# Fitting a minibinder to a TerB family protein

This site on a TerB family tellurite resistance protein mixes several kinds of chemistry. Its helices present greasy methionines and leucines beside charged side chains, while a proline-rich loop offers both nonpolar rings and polar backbone. A binder has to cover this surface while compensating for the water it strips from polar groups.

Target sequence: MGARRAALLTMAKMALVDGTVSDDERAMLTPLLTRGETVEALIEEASGLKLADLVSRLDRYADRFFVALRAATMAKVDAHLDAREEALYAELVEALEILPADRDLIEQSVSALDAIDPPPMHPRIAQLFQSSSFT

Starting minibinder, 74 residues: DEEERKRFREILRELWKALRELEKKKGVDPKLIKFLYFIILMLLYAVESGAMSDEELERSIREASKMVKKVMKR

The two are predicted to dock like this:
Amino acid sequence: MGARRAALLTMAKMALVDGTVSDDERAMLTPLLTRGETVEALIEEASGLKLADLVSRLDRYADRFFVALRAATMAKVDAHLDAREEALYAELVEALEILPADRDLIEQSVSALDAIDPPPMHPRIAQLFQSSSFT
Amino acid sequence: DEEERKRFREILRELWKALRELEKKKGVDPKLIKFLYFIILMLLYAVESGAMSDEELERSIREASKMVKKVMKR
Repeated sequence: MGARRAALLTMAKMALVDGTVSDDERAMLTPLLTRGETVEALIEEASGLKLADLVSRLDRYADRFFVALRAATMAKVDAHLDAREEALYAELVEALEILPADRDLIEQSVSALDAIDPPPMHPRIAQLFQSSSFT
Repeated sequence: DEEERKRFREILRELWKALRELEKKKGVDPKLIKFLYFIILMLLYAVESGAMSDEELERSIREASKMVKKVMKR
């Protein structure tokens, strides 16, 4: 399984934290699928995986970073509604061994999604983007 | 192709603006909106960095556009 699939499964795992996946969460997953993939199959696979299984499939640090960034995007929208997702996110960043400075960068990046104009690419993100297998 | 990448940037920036307007409407899930911002931002970074082929970019941008339009109909 490649890093792209691991990132999708992580998002599905985040969505499953309360035992159900909403229609909006299904809609979030749909545009990321490739040919032959379905949301239903993704959710089923994610339900059978532990975080350790997902982490073991991500051997590049850059891929771990972008998985954490995707998970943070889901977890940090509304702390009250997403409290279990925030707890899972905290567990995930520890398991992925995300560096403290990169954890700060993830939070900055999620906060910047409210900007009027798209924020410019941070040099650290540019570096990670070039070493990621998400091509 | 620099012309295709210029076109991709324009489309993605227009989608970003559309999301800003959509965010002002009631009844739209803020989690979904933030996720779409994230997707558009990652595609802008992919265009800038050269990390994806033009074919992959066009497909991904088309899917992002469909999703934004679908949310707009709600």

All structures and binding effects described here are computed, not measured. Each variant makes mutations in the parent, meaning the best binder so far, and is compared with it.

Variant 1. Problem: In the binder's second helix, Tyr45 lies against target Pro120, Met121, Ile125 and Phe129 and hydrogen bonds to the backbone of Pro119 and Pro120. Binder Glu48 also touches that methionine. What do Y45F and E48Q do? Solution: They are predicted to weaken binding, so the parent stays. Both new side chains keep the packing, but Phe45 has no hydroxyl for the backbone bonds. That loss is the likeliest cost, although the mutations are not tested separately.

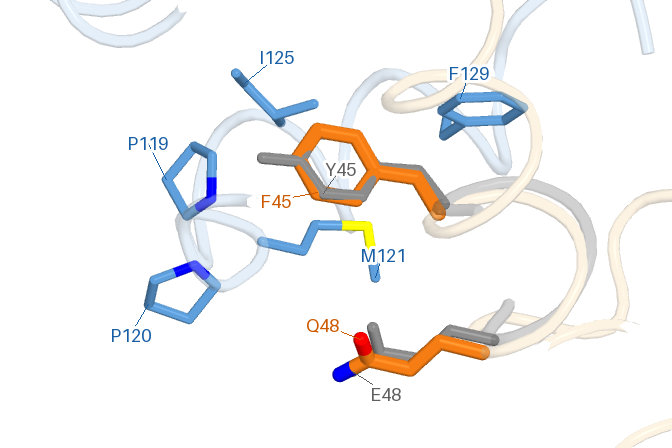
Y45F and E48Q beside target Pro119, Pro120, Met121, Ile125 and Phe129, with old side chains gray, new ones orange and target residues blue. The close-ups each come from a single predicted structure, whose polar contacts are dashed; some don't hold up in repeat predictions, and the text doesn't count them.

Variant 2. Problem: Binder Lys17, in the first helix, has no steady partner, while Phe35, in the second, nestles among target Met11, Met28 and Leu32. How do K17H and F35Y fare? Solution: The variant comes out ahead in the prediction and becomes the parent. His17 packs against target Asp117 and hydrogen bonds to it. Tyr35 loses target Leu32 but bonds to the Met28 backbone. Giving an idle position a partner plausibly helps, though neither mutation can be credited alone.

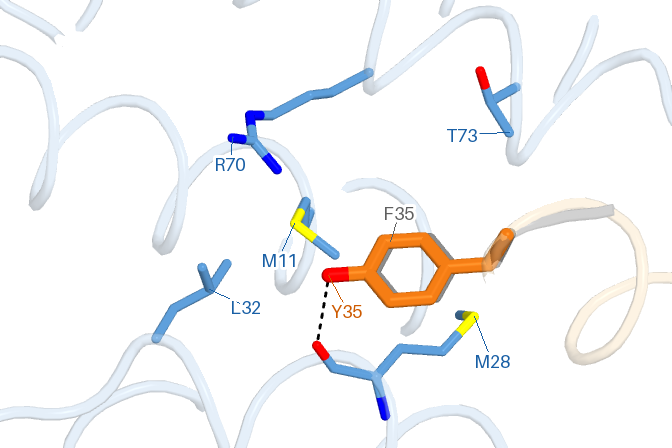
F35Y with target Met11, Met28, Leu32, Arg70 and Thr73.

Variant 3. Problem: Midway along the second helix, binder Phe38 covers target Leu69, Arg70 and Thr73, and Glu48 still rests on target Met121. What follows from F38H and E48L? Solution: Predicted binding weakens, and both are dropped. His38 keeps the same neighbours, while Leu48 only grazes the methionine. A polar ring may be a poorer match for this largely nonpolar patch, and the looser contact at 48 could add to the cost.

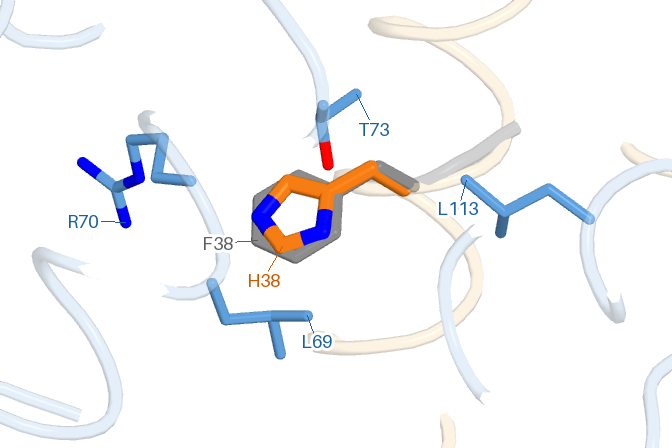
F38H with target Leu69, Arg70, Thr73 and Leu113.

Variant 4. Problem: Starting from those same contacts of binder Phe38 and Glu48, what about F38M and E48R? Solution: This pair comes out far behind in the prediction and is discarded. Met38 touches target Leu69 and Leu113 but leaves Arg70 and Thr73, and Arg48 hardly reaches target Met121. Binder Leu41 also loses target Leu113, though some contacts form elsewhere. Flexible methionine may fill the space in the wrong shape, with arginine's share unresolved.

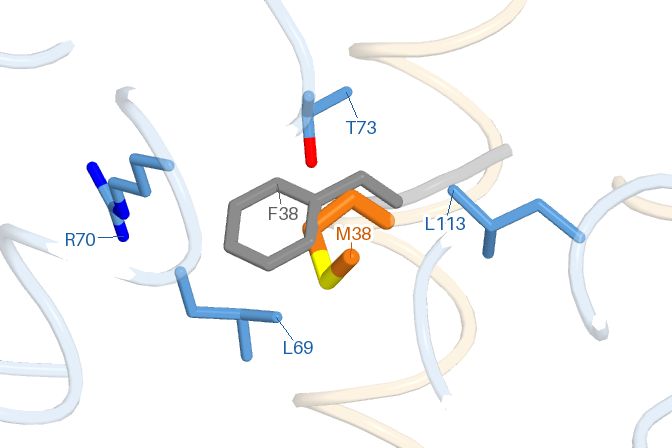
F38M with target Leu69, Arg70, Thr73 and Leu113.

Variant 5. Problem: Near the end of the second helix, Glu48 contacts target Met121, and Ser49 just brushes target Met121 and Phe129. Do E48Q and S49T make a difference? Solution: The prediction is essentially level, and the parent is kept. Gln48 and Thr49 both lean on the methionine, while binder Ala51 loses target Thr135. The negative charge at 48 therefore seems dispensable.

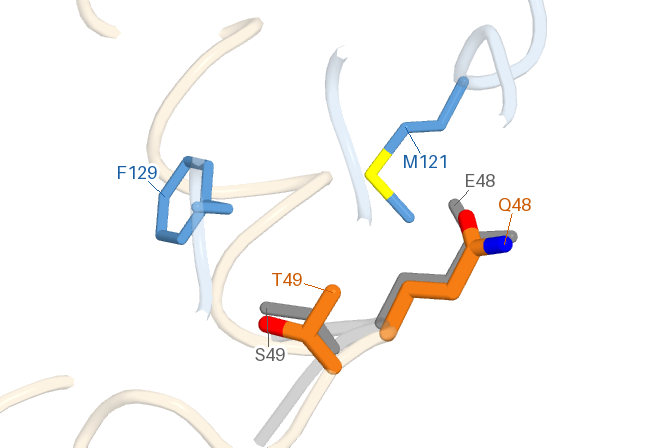
S49T and E48Q with target Met121 and Phe129.

Variant 6. Problem: Trp16, in the binder's first helix, spans target Leu113, Asp117, Pro118 and Pro119 and hydrogen bonds to the backbone of Ala115 and Ile116. Binder Leu32 touches target Asp24 and Met28. What happens with W16I and L32H? Solution: The variant falls behind in the prediction and is set aside. Ile16 reaches only target Pro118, while His32 hydrogen bonds to target Asp24. The binder shifts, and His17 loses its bond to target Asp117. Isoleucine probably cannot replace the broad ring and NH donor that tryptophan offers the loop.

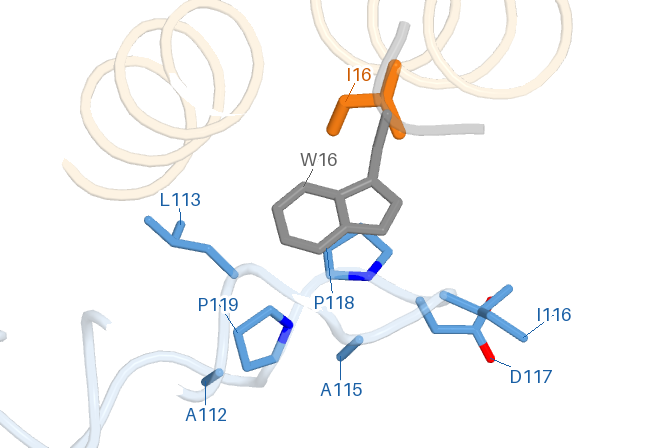
W16I with target Leu113 and the loop from Ala115 to Pro119.

Variant 7. Problem: Binder Phe38 sits on target Leu69, Arg70 and Thr73, and Leu41, a turn away, meets target Leu113, Pro118 and Pro119. What if F38L and L41F swap their side chains? Solution: The swap is predicted to strengthen binding and is carried forward. Leu38 keeps the old partners and adds target Leu113, while Phe41 trades target Pro118 for Ile125. Binder Met42 moves from target Leu69 to Phe66, and Tyr45 switches its backbone bonding to target His122. The two mutations may together distribute bulk more comfortably along the helix.

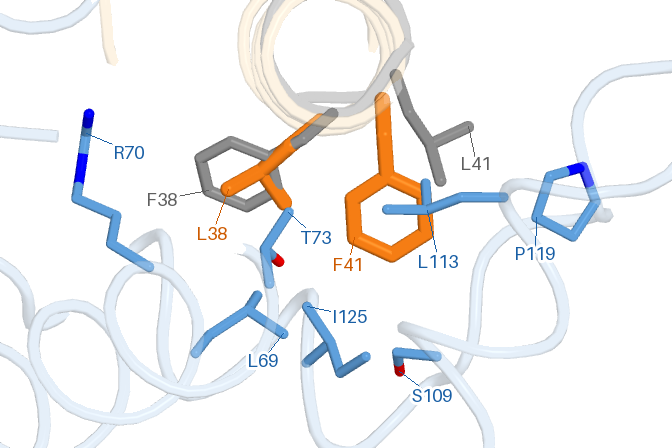
F38L and L41F with target Leu69, Arg70, Thr73, Leu113, Pro119 and Ile125.

Variant 8. Problem: Binder Tyr35 now packs against target Met11 and Met28, hydrogen bonding to the Met28 backbone and to Arg70. Ala51, in a binder loop, touches target Phe129. Where do Y35F and A51S lead? Solution: They come out ahead in the prediction, giving a new parent. Phe35 gives up the hydrogen bonds and regains target Leu32, while Ser51 makes little contact. Perhaps the hydroxyl's bonds do not repay its removal from water. If so, histidine drove the gain in variant 2, but neither comparison isolates position 35.

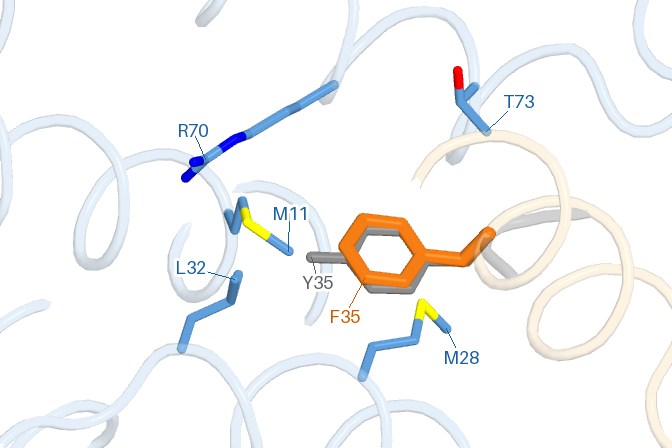
Y35F with target Met11, Met28, Leu32, Arg70 and Thr73.

Variant 9. Problem: On the second helix, binder Leu32 touches target Asp24, and Tyr37 lies against target Leu113. What do L32R and Y37K change? Solution: Predicted binding is about the same, so neither is adopted. Arg32 forms a salt bridge with the aspartate and touches target Met28. Lys37 keeps the leucine contact and bonds to its backbone. However, binder Arg74 loses its own bridge to target Asp24, suggesting that one ion pair simply replaces another.

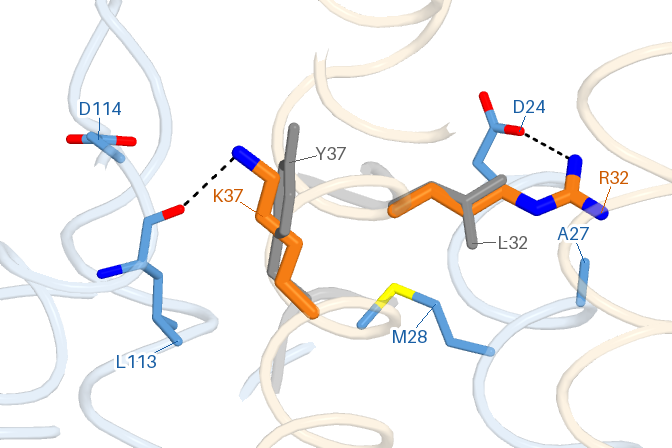
L32R and Y37K with target Asp24, Ala27, Met28, Leu113 and Asp114.

Variant 10. Problem: Asp29, in a binder loop, makes a backbone hydrogen bond to target Asp24 despite their like charges, and binder Leu32 touches the same residue. How does D29S with L32R compare? Solution: It roughly ties in the prediction, leaving the parent in place. Ser29 hydrogen bonds to the aspartate without the repulsion, and Arg32 rests on target Asp24 and Ala27. Binder Arg74 again loses its salt bridge, which may cancel any benefit.

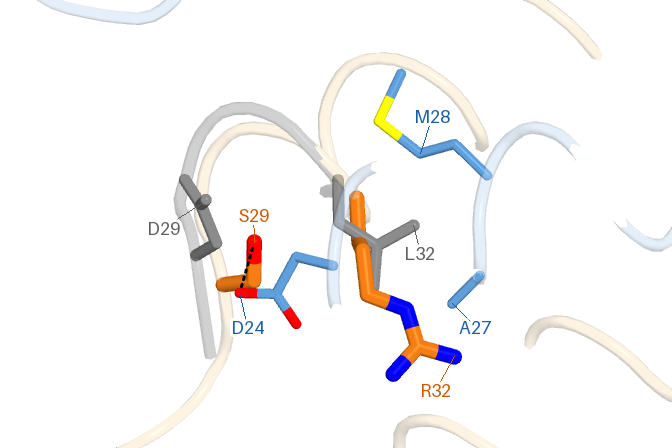
L32R and D29S with target Asp24, Ala27 and Met28.

Variant 11. Problem: Arg13, in the binder's first helix, contacts target Pro118. Lys34, in the second, lies across target Thr73 and Leu113 and forms a salt bridge with Asp114. What is the effect of R13L and K34M? Solution: They are predicted to weaken binding greatly and are rejected. Leu13 keeps the proline contact. Met34 touches target Val77 and Leu113 but cannot pair with Asp114, which takes binder Arg20 instead. Losing lysine's charged tip is the most visible explanation, although both mutations remove a positive charge.

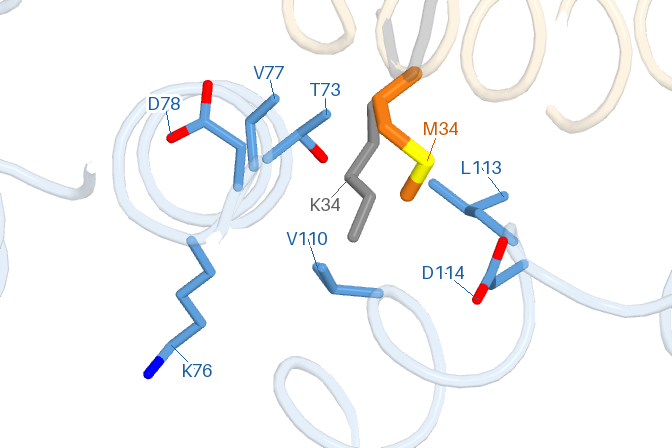
K34M with target Thr73, Val77, Leu113 and Asp114.

Variant 12. Problem: Binder Ile39, in the second helix, makes no lasting target contact. Tyr45 fits against target Met121, Ile125, Ala126 and Phe129 and bonds to the His122 backbone. How do I39H and Y45W turn out? Solution: The prediction puts them far behind, and the parent stands. Trp45 reaches target Phe66 and Leu69 but loses Ala126 and the backbone bond, while His39 only skims the target. Binder Phe35 and Leu38 each lose a partner, so the larger ring or the new histidine may disturb packing along the helix.

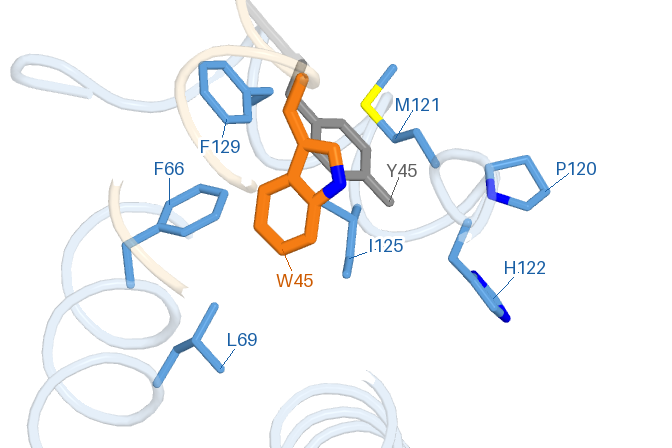
Y45W with target Phe66, Leu69, Met121, His122, Ile125 and Phe129.

Variant 13. Problem: With binder Tyr45 in that same niche and Tyr37 on target Leu113, what if Y45W accompanies Y37K? Solution: Binding is predicted to weaken, and the pair is not kept. Lys37 again bonds to the leucine's backbone, but Trp45 retains only target Met121 and Phe129. Since Y37K was part of a neutral variant, tryptophan is the likelier cause. The milder setback also hints that I39H added to the previous one.

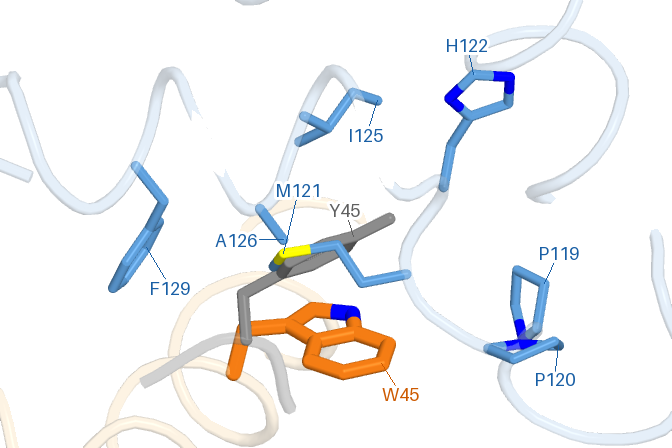
Y45W with target Met121, His122, Ile125, Ala126 and Phe129.

Variant 14. Problem: Binder Leu38 sits among target Leu69, Arg70, Thr73 and Leu113, while Glu48 meets target Met121. What comes of L38M and E48V? Solution: The variant lands far behind in the prediction and is dropped. It cannot be placed reliably on the target, so contacts offer no explanation. The result echoes the earlier methionine at 38, but position 48 changes in both cases.

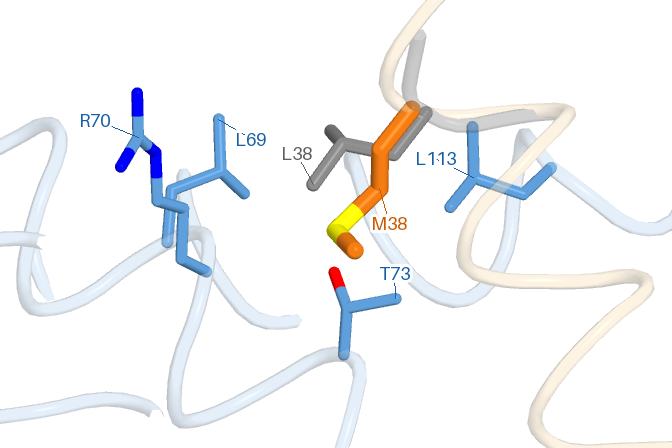
L38M, with the variant overlaid on the parent's pose, beside target Leu69, Arg70, Thr73 and Leu113.

Variant 15. Problem: Binder Leu32 rests on target Asp24, and Tyr45 combines ring packing with its bond to the target His122 backbone. What do L32T and Y45F bring? Solution: Predicted binding weakens sharply, so the parent remains. Thr32 hydrogen bonds to the aspartate, but binder Lys31 loses target Met28. Phe45 keeps most of the packing while losing target Ala126 and the backbone bond. As in variant 1, the missing hydroxyl is a reasonable suspect.

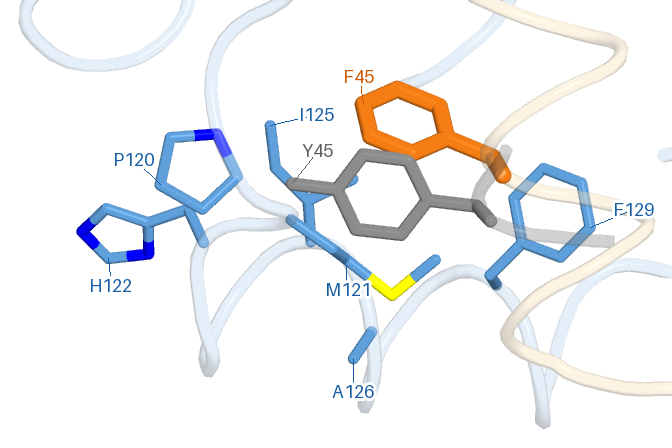
Y45F with target Met121, His122, Ile125, Ala126 and Phe129.

Variant 16. Problem: Binder Trp16 lies over target Pro118 and Pro119, Tyr45 lies against target Met121, and both bond to that loop's backbone. How does the design respond to W16E and Y45I? Solution: It comes out far behind in the prediction, and neither mutation survives. No dependable bound arrangement emerges, leaving no new contacts to inspect. Removing both rings and their hydrogen bond donors presumably costs much of the hold on the loop.

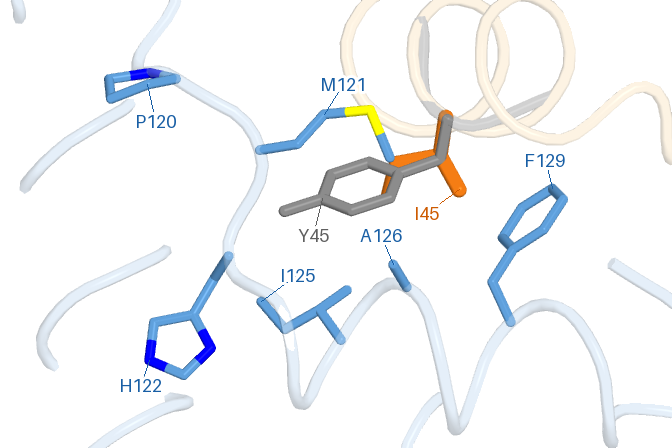
Y45I, with the variant overlaid on the parent's pose, beside target Met121, His122, Ile125 and Phe129.

Variant 17. Problem: Arg20, in the binder's first helix, bonds to the backbone of target Leu113, Asp114 and Ala115 and lies against Asp114 and Ile116. Binder Leu38 contacts target Leu69, Arg70, Thr73 and Leu113. What about R20K and L38N? Solution: The pair is predicted to weaken binding substantially and is discarded. The binder shifts, with Lys20 keeping only the bonds to target Leu113 and Ala115. Asn38 hydrogen bonds to target Arg70 and touches Met11 but leaves both leucines. The new polar bonds apparently fail to compensate for the losses at the two positions.

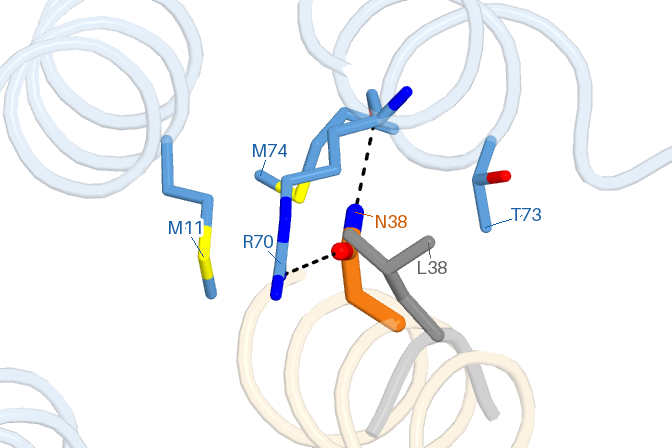
L38N, with the parent overlaid on the new pose, beside target Met11, Arg70, Thr73 and Met74.

The best design overall is variant 8: DEEERKRFREILRELWHALRELEKKKGVDPKLIKFLYLIIFMLLYAVESGSMSDEELERSIREASKMVKKVMKR

It carries K17H, F38L, L41F and A51S, with position 35 back to phenylalanine. It comes out far ahead of the start in the prediction, and its interface is modelled with confidence.

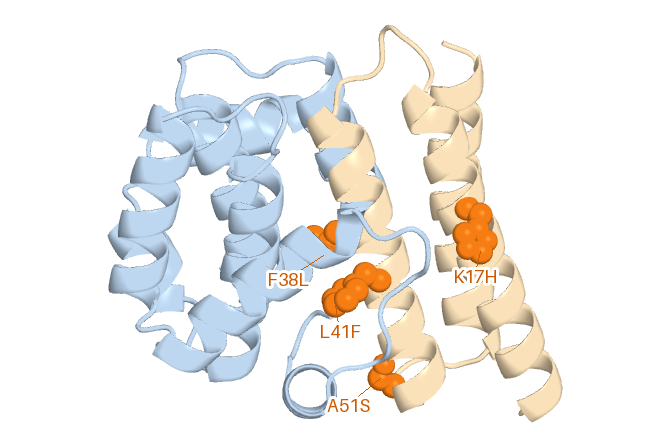
The final complex, with the target pale blue, the binder pale orange and side chains that differ from the start as orange spheres.

For this target, the predictions favor a nonpolar face on the binder's second helix. Phe35 meets target Met11, Met28 and Leu32, Leu38 fits between target Leu69 and Leu113, and Phe41 reaches target Pro119 and Ile125. Shape appears to matter alongside greasiness, since variants with methionine at 38 fall behind, as do those with histidine or asparagine.

Along the target's proline-rich loop, the predictions favor side chains that both pack and hydrogen bond to backbone: Trp16, Arg20 and Tyr45, supported by His17 bonding to target Asp117. Every variant that replaces one of those three does worse, always alongside a second mutation. The favored design also pairs binder Lys34 with target Asp114, and Lys31, which is never varied, with target Glu25 and Glu85.

Extra polar contacts around target Asp24 bring no predicted gain, nor do the mutations tried at binder positions 48 and 49. The changes to avoid are those that remove the tryptophan at 16, the charge at 34 or the tyrosine hydroxyl at 45, or that put a polar side chain at 38.